Interviewer: A methionine sits in a loop at the heart of this site. What protein is it in, and what is the binder?

Designer: It belongs to PetF, a ferredoxin from the Terrabacteria group, and the binder is a nanobody. Every structure and outcome here is computed, with nothing measured at the bench.

Interviewer: The target sequence is: MSQTYTVEFHNQGNIQTVEVPEDKQILQAALDAGIKLPNSCNAGVCTTCAAKIIEGEVDQREGMGLSPELQAEGYVLLCIAYPRSNLKLIPGKEDEVYDRQYPQTS

The starting nanobody, numbered sequentially rather than by an antibody scheme, is: QVQLQESGGGLVQAGGSLRLSCAASGTISHIDLMGWYRQAPGKEREFVATIFNTGTTNYADSVKGRFTISRDNAKNTVYLQMNSLKPEDTAVYYCAVDVREYRDTAYWGQGTQVTVSS

In silico complex, binder last:
């Protein structure tokens, strides 16, 4: 028996909503519901599924590819994150996260 | 593309130590992230440790203070020093990398078995 939370994806003024059980990854639940979100490795290594939390809390202890600094600023890797409250998220933050986390240019 | 080769696994008594290595080869100009995860039979994969190209490290709570991750950029190799091993550390250990040329693709090793006897 699990708690279920409402997760809103705010994408350029469009809002898409999915109900996510506390024991299911946010990305997988959204994809299962037909919401198209950026994804690739789906294992928490790459930054493709990165999003920014507007409101709420997640559990992303299994995230390998997101630095503690960026996690503290509210960034999340959706493929390995579980909801711990109702959430409002901005998806599509891959480039922002990648550039900040890997500042080398050559 | 990129190939990963883990080594250093084996059987060790509880309280013992092992050092895992993972060497990356292939078409690589820059490795942004190197890390380790593990999977015990019948369990989901568990994050262990990661080291970013900046030198920043992150560890799972279950291994903090016992495991140390490091990397040798000249050899494109990541290491995991595992001290004070416990039976619950028994798992197949996999390395993973994220490289600049293929930033949206994770590369995984084949795994090396670590068995900690009590």
């Amino acid at each position: 028996m699990s708690q279920t939370y409402t997760v809103e994806f705010h994408n350029q003024g469009n809002i898409q909503t999915v109900e996510v059980p506390e024991d299911k990854q946010i990305l997988q639940a959204a994809l299962d519901a037909g919401i198209k979100l950026p994804n690739s490795c789906n294992a928490g290594v790459c930054t493709t599924c990165a999003a920014k939390i507007i409101e709420g809390e997640v559990d992303q202890r299994e995230g390998m590819g997101l630095s503690p600094e960026l996690q503290a600023e509210g960034y999340v890797l959706l493929c390995i994150a579980y909801p711990r409250s109702n959430l409002k998220l901005i998806p599509g933050k891959e480039d922002e996260v990648y550039d900040r986390q890997y500042p080398q240019t050559s | 593309q990129v190939q990963l080769q883990e080594s250093g696994g084996g059987l060790v008594q509880a309280g013992g130590s092992l050092r895992l290595s993972c060497a990356a080869s292939g078409t690589i100009s820059h490795i942004d992230l190197m890390g380790w995860y593990r999977q015990a039979p019948g369990k989901e994969r568990e994050f262990v440790a990661t080291i970013f190209n900046t030198g920043t490290t992150n560890y799972a709570d279950s291994v903090k203070g016992r495991f140390t991750i490091s990397r040798d950029n000249a050899k494109n190799t990541v290491y995991l020093q595992m001290n004070s091993l416990k039976p619950e550390d028994t798992a197949v250990y996999y390395c993973a990398v994220d490289v600049r040329e293929y930033r949206d693709t994770a590369y995984w090793g084949q795994g090396t078995q670590v068995t900690v006897s009590s």

How do they meet?

Designer: Binder L33, Y37, F47 and T50 surround that methionine, target M64. Binder F52 lies against target G65, L66, S67, Q101 and Y102, while CDR3 reaches the acidic E94 and D95. Each design is compared with the template, the best so far.

Interviewer: What does D32Y+R100N+R103K do?

Designer: It scores far below the template, with no reliable pose. In the template, CDR1's D32 hydrogen-bonds to target Y98, and in CDR3, R100 touches target Q104 and R103 forms salt bridges with target E94 and D95. Disturbing these polar contacts may be costly, but no edit is isolated.

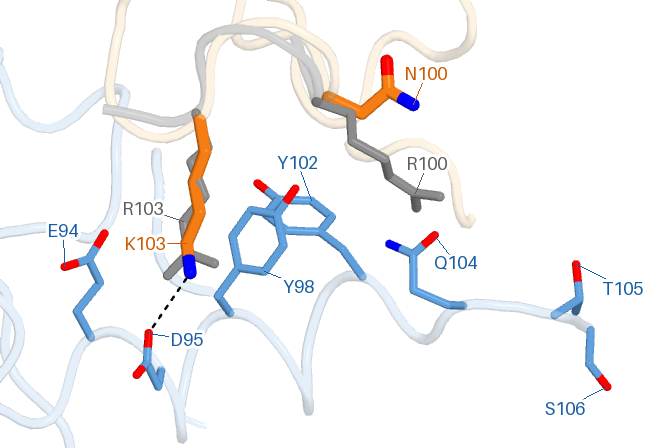
R103K and R100N near target E94, D95, Y98 and Q104, with old side chains gray, new ones orange and target residues blue. Throughout, dashed lines are the polar contacts of just the one model drawn; the discussion ignores those that don't recur across predictions.

Interviewer: And G35N+R100A+D104E?

Designer: This is a much poorer predicted binder, again without a dependable pose. G35 in CDR1 grazes target M64, so a side chain there might crowd it. R100 is cut short, and glutamate keeps a negative charge at CDR3 position 104, near target E94.

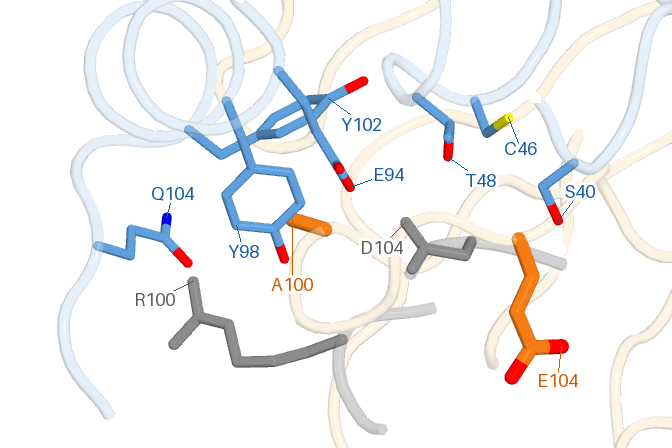
D104E and R100A, overlaid on the template's pose, near target S40, T48, E94 and Q104.

Interviewer: What about D98L, in CDR3?

Designer: The modelled interface improves greatly, making this the template. The aspartate only brushed target V45 and C46, whereas leucine packs against both and against target Y102. This largely nonpolar patch probably suits a hydrocarbon better than a charge that must shed water.

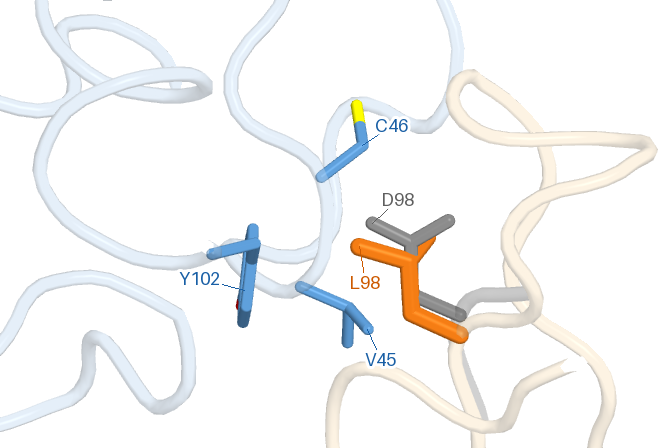
D98L beside target V45, C46 and Y102.

Interviewer: How does D32E+N58D+D104N fare?

Designer: It is predicted to be beneficial and becomes the template. E32 keeps its contacts with target Y98 and Y102, and D58 in CDR2 still rests on target P68. N104 retains the backbone hydrogen bond to target S40 and adds bonds to T48 and E94. Removing an acid near E94 plausibly helps, though the edits share the credit.

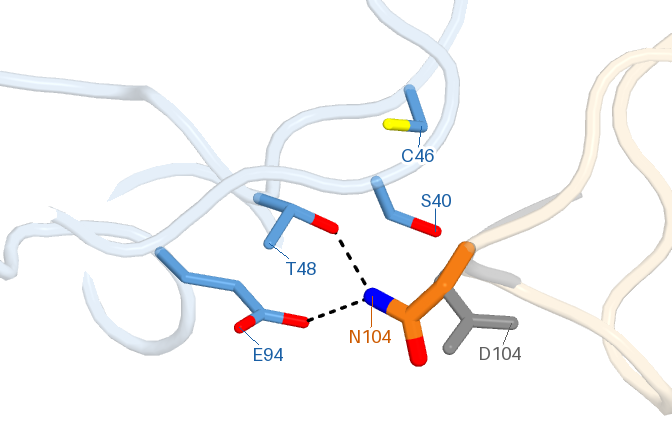
D104N with target S40, C46, T48 and E94.

Interviewer: D58M+A96I+R100F?

Designer: The set is predicted to be neutral, so the template stays. M58 adds contact with target M64, and I96 in CDR3 with target V45, while F100, like the arginine, only skims target Y98. Framework W108 loses target A43 and V45, perhaps offsetting the gains.

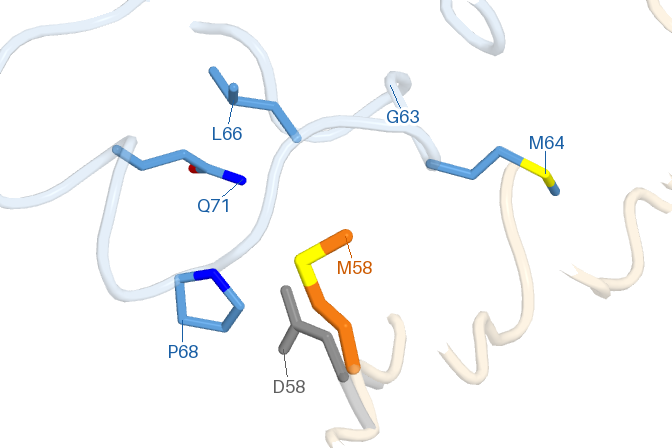
D58M near target M64, L66 and P68.

Interviewer: What happens with G35P+R100S+R103Y?

Designer: The modelled interface deteriorates sharply, leaving no trustworthy pose. Tyrosine cannot reproduce R103's salt bridges to target E94 and D95, and proline may distort the strand at binder position 35. R100 had little contact to lose.

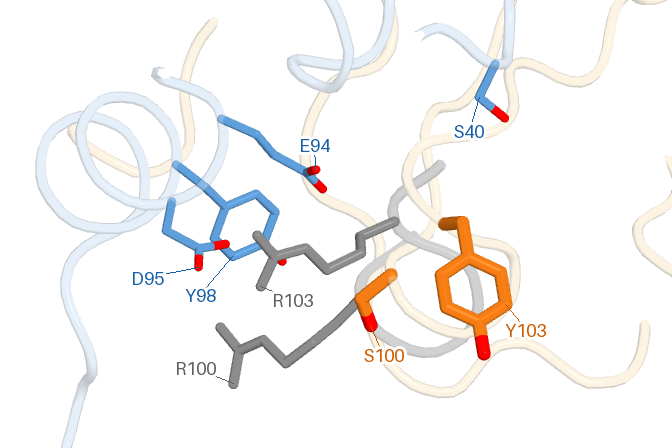
R103Y and R100S, overlaid on the template's pose, near target E94, D95 and Y98.

Interviewer: And G35N+D58E+N104H?

Designer: It scores well below the template. H104 keeps the asparagine's hydrogen bonds, and E58 gains target M64. However, binder L33 and Y37 shift from M64 to target V45, and Y37 loses its bond to the target E62 backbone. N35 may be displacing the methionine.

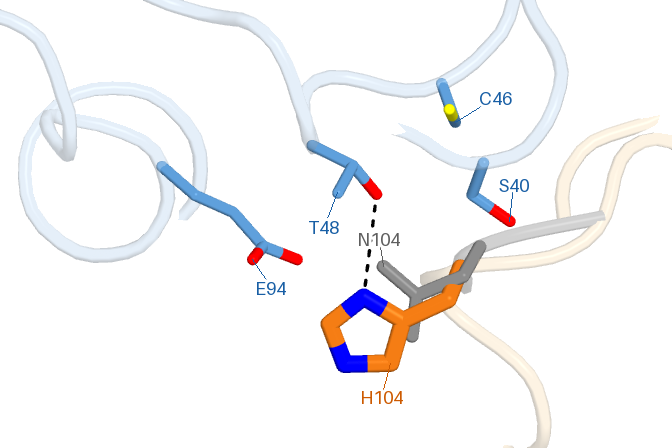
N104H with target S40, T48 and E94.

Interviewer: What about Y102D, in the binder's CDR3?

Designer: It scores about level with the template and is not kept. Neither side chain makes lasting contact with the target, which probably explains why such different chemistry is tolerated.

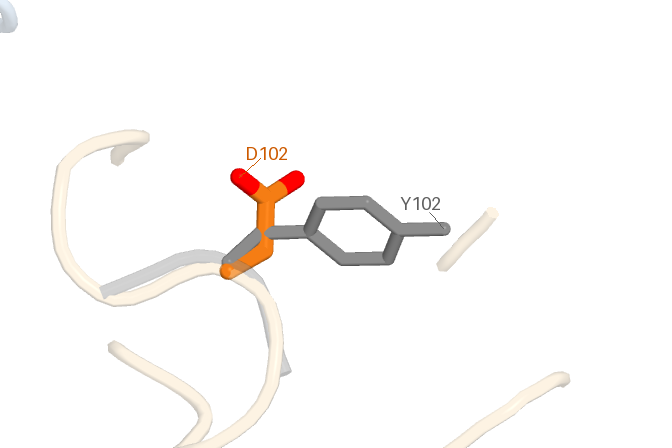
Binder edit Y102D, with no target residue close enough to draw.

Interviewer: F52L+L98A+N104K?

Designer: That is predicted to be strongly deleterious, and its pose is uncertain. CDR2 loses the ring lying along target G65 to S67, while alanine is probably too short to replace L98 against target V45, C46 and Y102. The lysine's own effect cannot be separated.

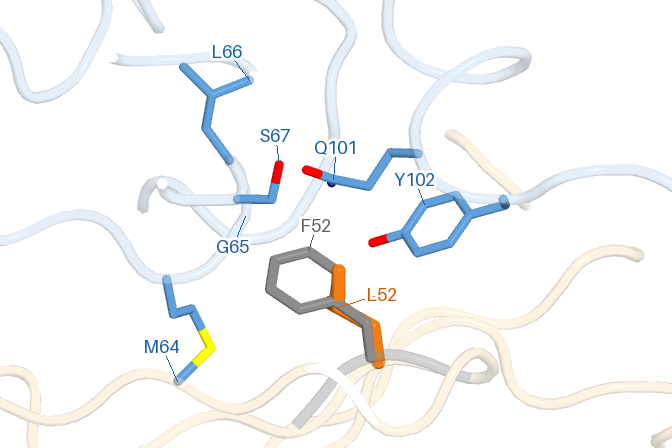
F52L near target G65, L66, S67, Q101 and Y102.

Interviewer: How about N53I+A96I+N104R?

Designer: This is a better predicted binder and takes over as the template. R104 trades hydrogen bonds to target T48 and E94 for a salt bridge with E94, and both bonds to and packs against target S40. I96 adds target V45 to its M64 contact, while I53 in CDR2 hardly meets the target. Since A96I also appears in a neutral design, the charge pairing is a plausible contributor, though unproven.

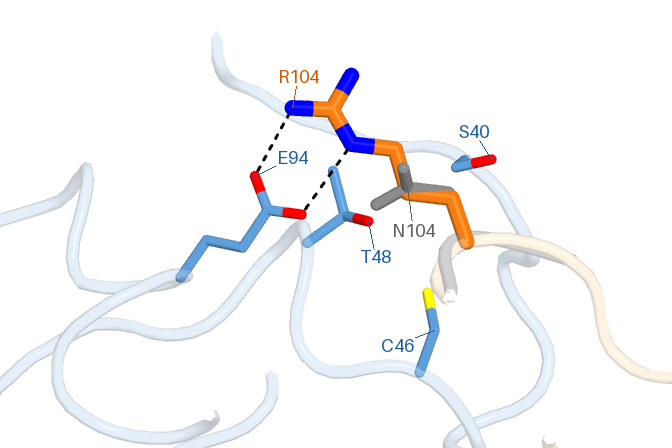
N104R with target S40, T48 and E94.

Interviewer: What does L33H+G35S+F52W give?

Designer: It falls far below the template in score. H33 hydrogen-bonds to target Y102 but leaves M64, which binder T50 also loses, although S35 now touches it. W52 gains target P68 while giving up G65 and Q101. The new shapes seem to fit the methionine loop less well.

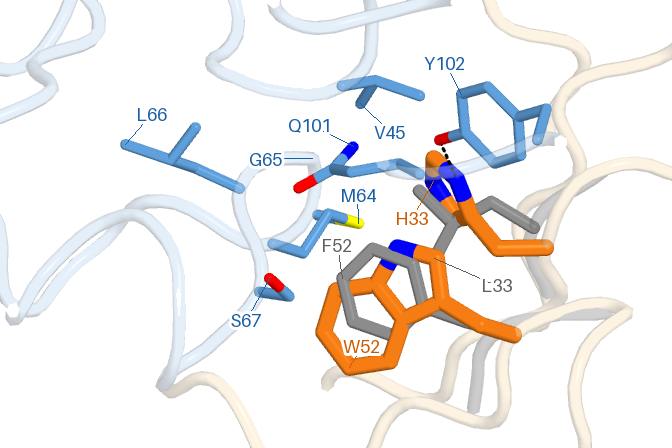
F52W and L33H near target V45, M64, L66, S67 and Y102.

Interviewer: D58Y+R104Y+A106V?

Designer: The result is a far poorer predicted binder with no settled pose. Tyrosine at binder 104 cannot form the salt bridge to target E94. Extra bulk may also fit badly where D58 meets target P68 and CDR3's A106 meets V45.

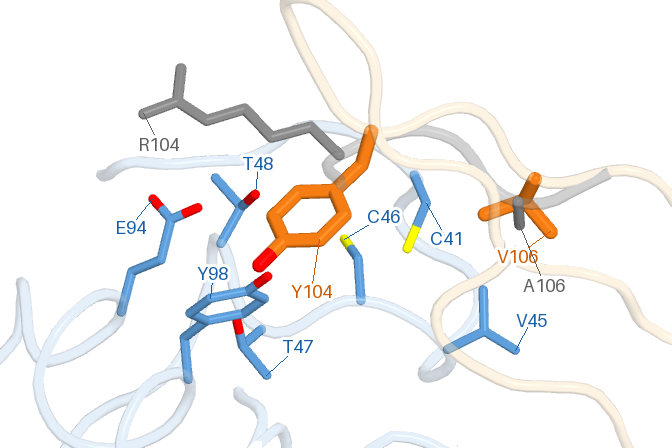
R104Y and A106V near target V45, C46, T48 and E94.

Interviewer: And T56S+L98A+R103W?

Designer: The modelled interface deteriorates markedly. A98 loses target C46 and Y102 and scarcely reaches V45. W103 lies against target E94 and Y98 but forms no salt bridges. A new hydrogen bond from S56 in CDR2 to target E69 apparently cannot compensate.

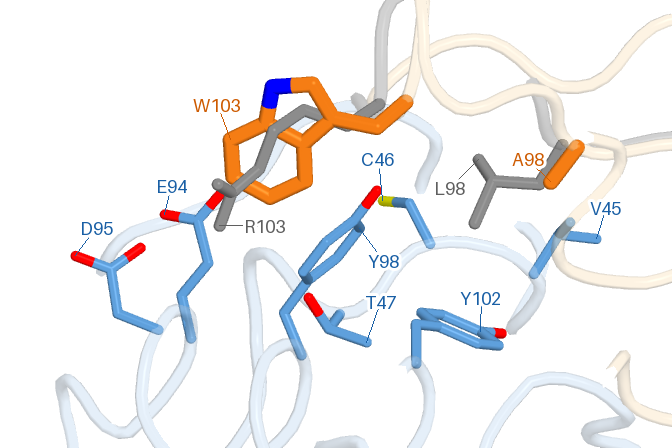
R103W and L98A near target V45, C46, E94, D95 and Y102.

Interviewer: What of L33V+F52L+R104Y?

Designer: It is predicted to be highly deleterious, with no credible pose to inspect. The edits shrink the side chains on target M64 and beside G65 to S67, and remove a positive partner for E94. Any of these could matter.

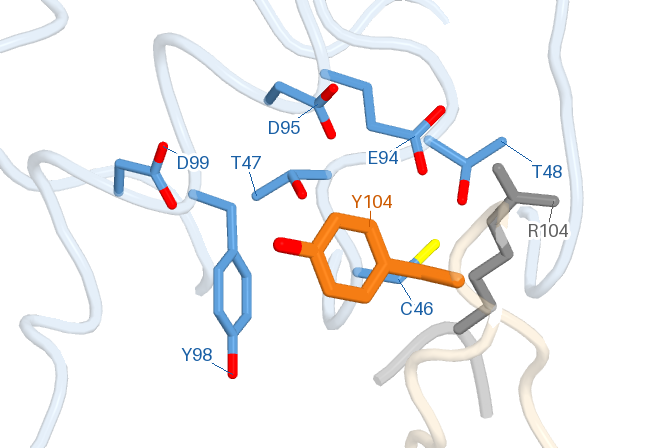
R104Y near target T48, E94, D95 and Y98.

Interviewer: E32D+L98V+R104K?

Designer: Conservative as they look, together they score far below the template. D32 keeps its contacts, and K104 keeps the salt bridge to target E94, though it packs less on S40. V98 reaches target V45 but neither C46 nor Y102, suggesting that leucine's length matters.

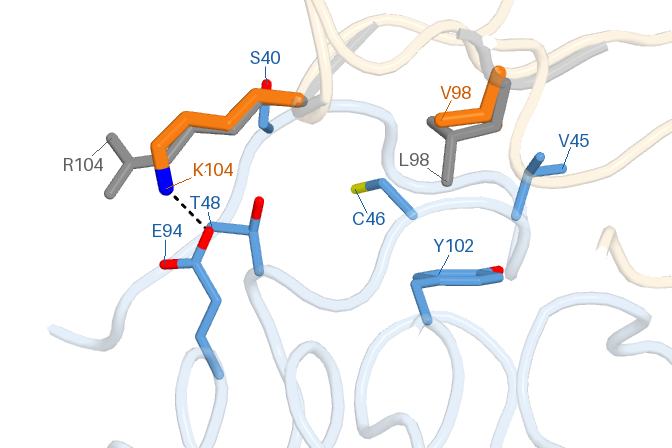
R104K and L98V near target S40, V45, C46, E94 and Y102.

Interviewer: And E32D+I96A+R104D?

Designer: These reversions make a poorer predicted binder. D104 regains a hydrogen bond to target T48 but faces E94 with a like charge instead of a salt bridge. A96 loses target V45, and D32 packs less against target Y98 while keeping that hydrogen bond.

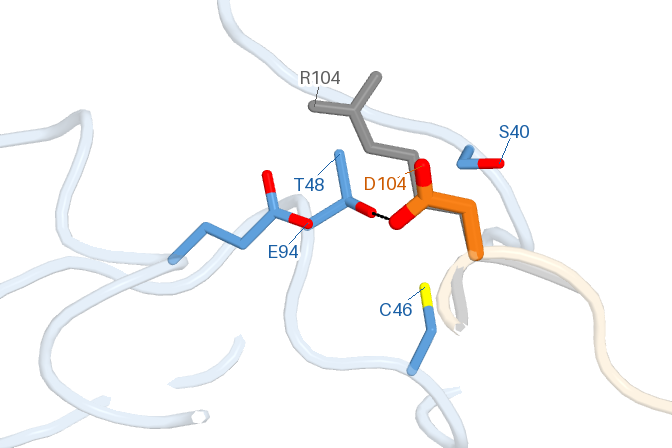
R104D with target S40, T48 and E94.

Interviewer: Which design comes out best?

Designer: The one carrying D32E+N53I+N58D+A96I+D98L+D104R, a far better predicted binder than the start, with a confidently modelled interface. Its sequence is: QVQLQESGGGLVQAGGSLRLSCAASGTISHIELMGWYRQAPGKEREFVATIFITGTTDYADSVKGRFTISRDNAKNTVYLQMNSLKPEDTAVYYCIVLVREYRRTAYWGQGTQVTVSS

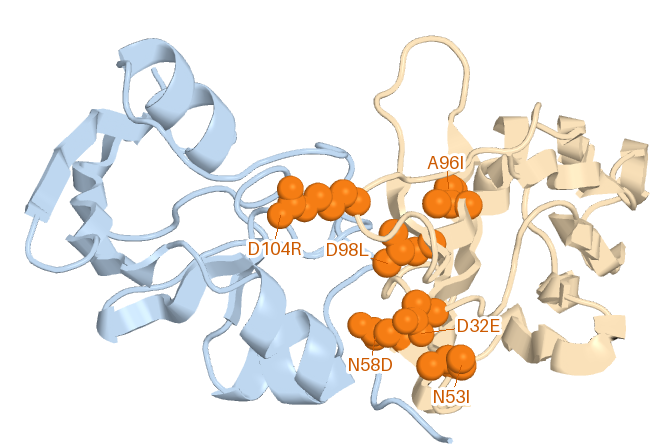
The final complex, with the target pale blue, the binder pale orange and side chains that differ from the start as orange spheres.

Interviewer: So what does this target want from a binder?

Designer: The predictions favor leucine at binder position 98, long enough to span target V45, C46 and Y102. That is the only gain traced to a single edit. They also favor arginines at binder 103 and 104 facing target E94 and D95, and an acid at 32 bonding to target Y98. Around target M64 they favor close packing from L33, Y37, F47, T50 and I96, with F52's ring alongside. Binder position 102 appears tolerant.

They disfavor a short or acidic side chain at 98, an acid at 104, and replacing G35, F52 or R103, although most of those warnings rest on combined edits.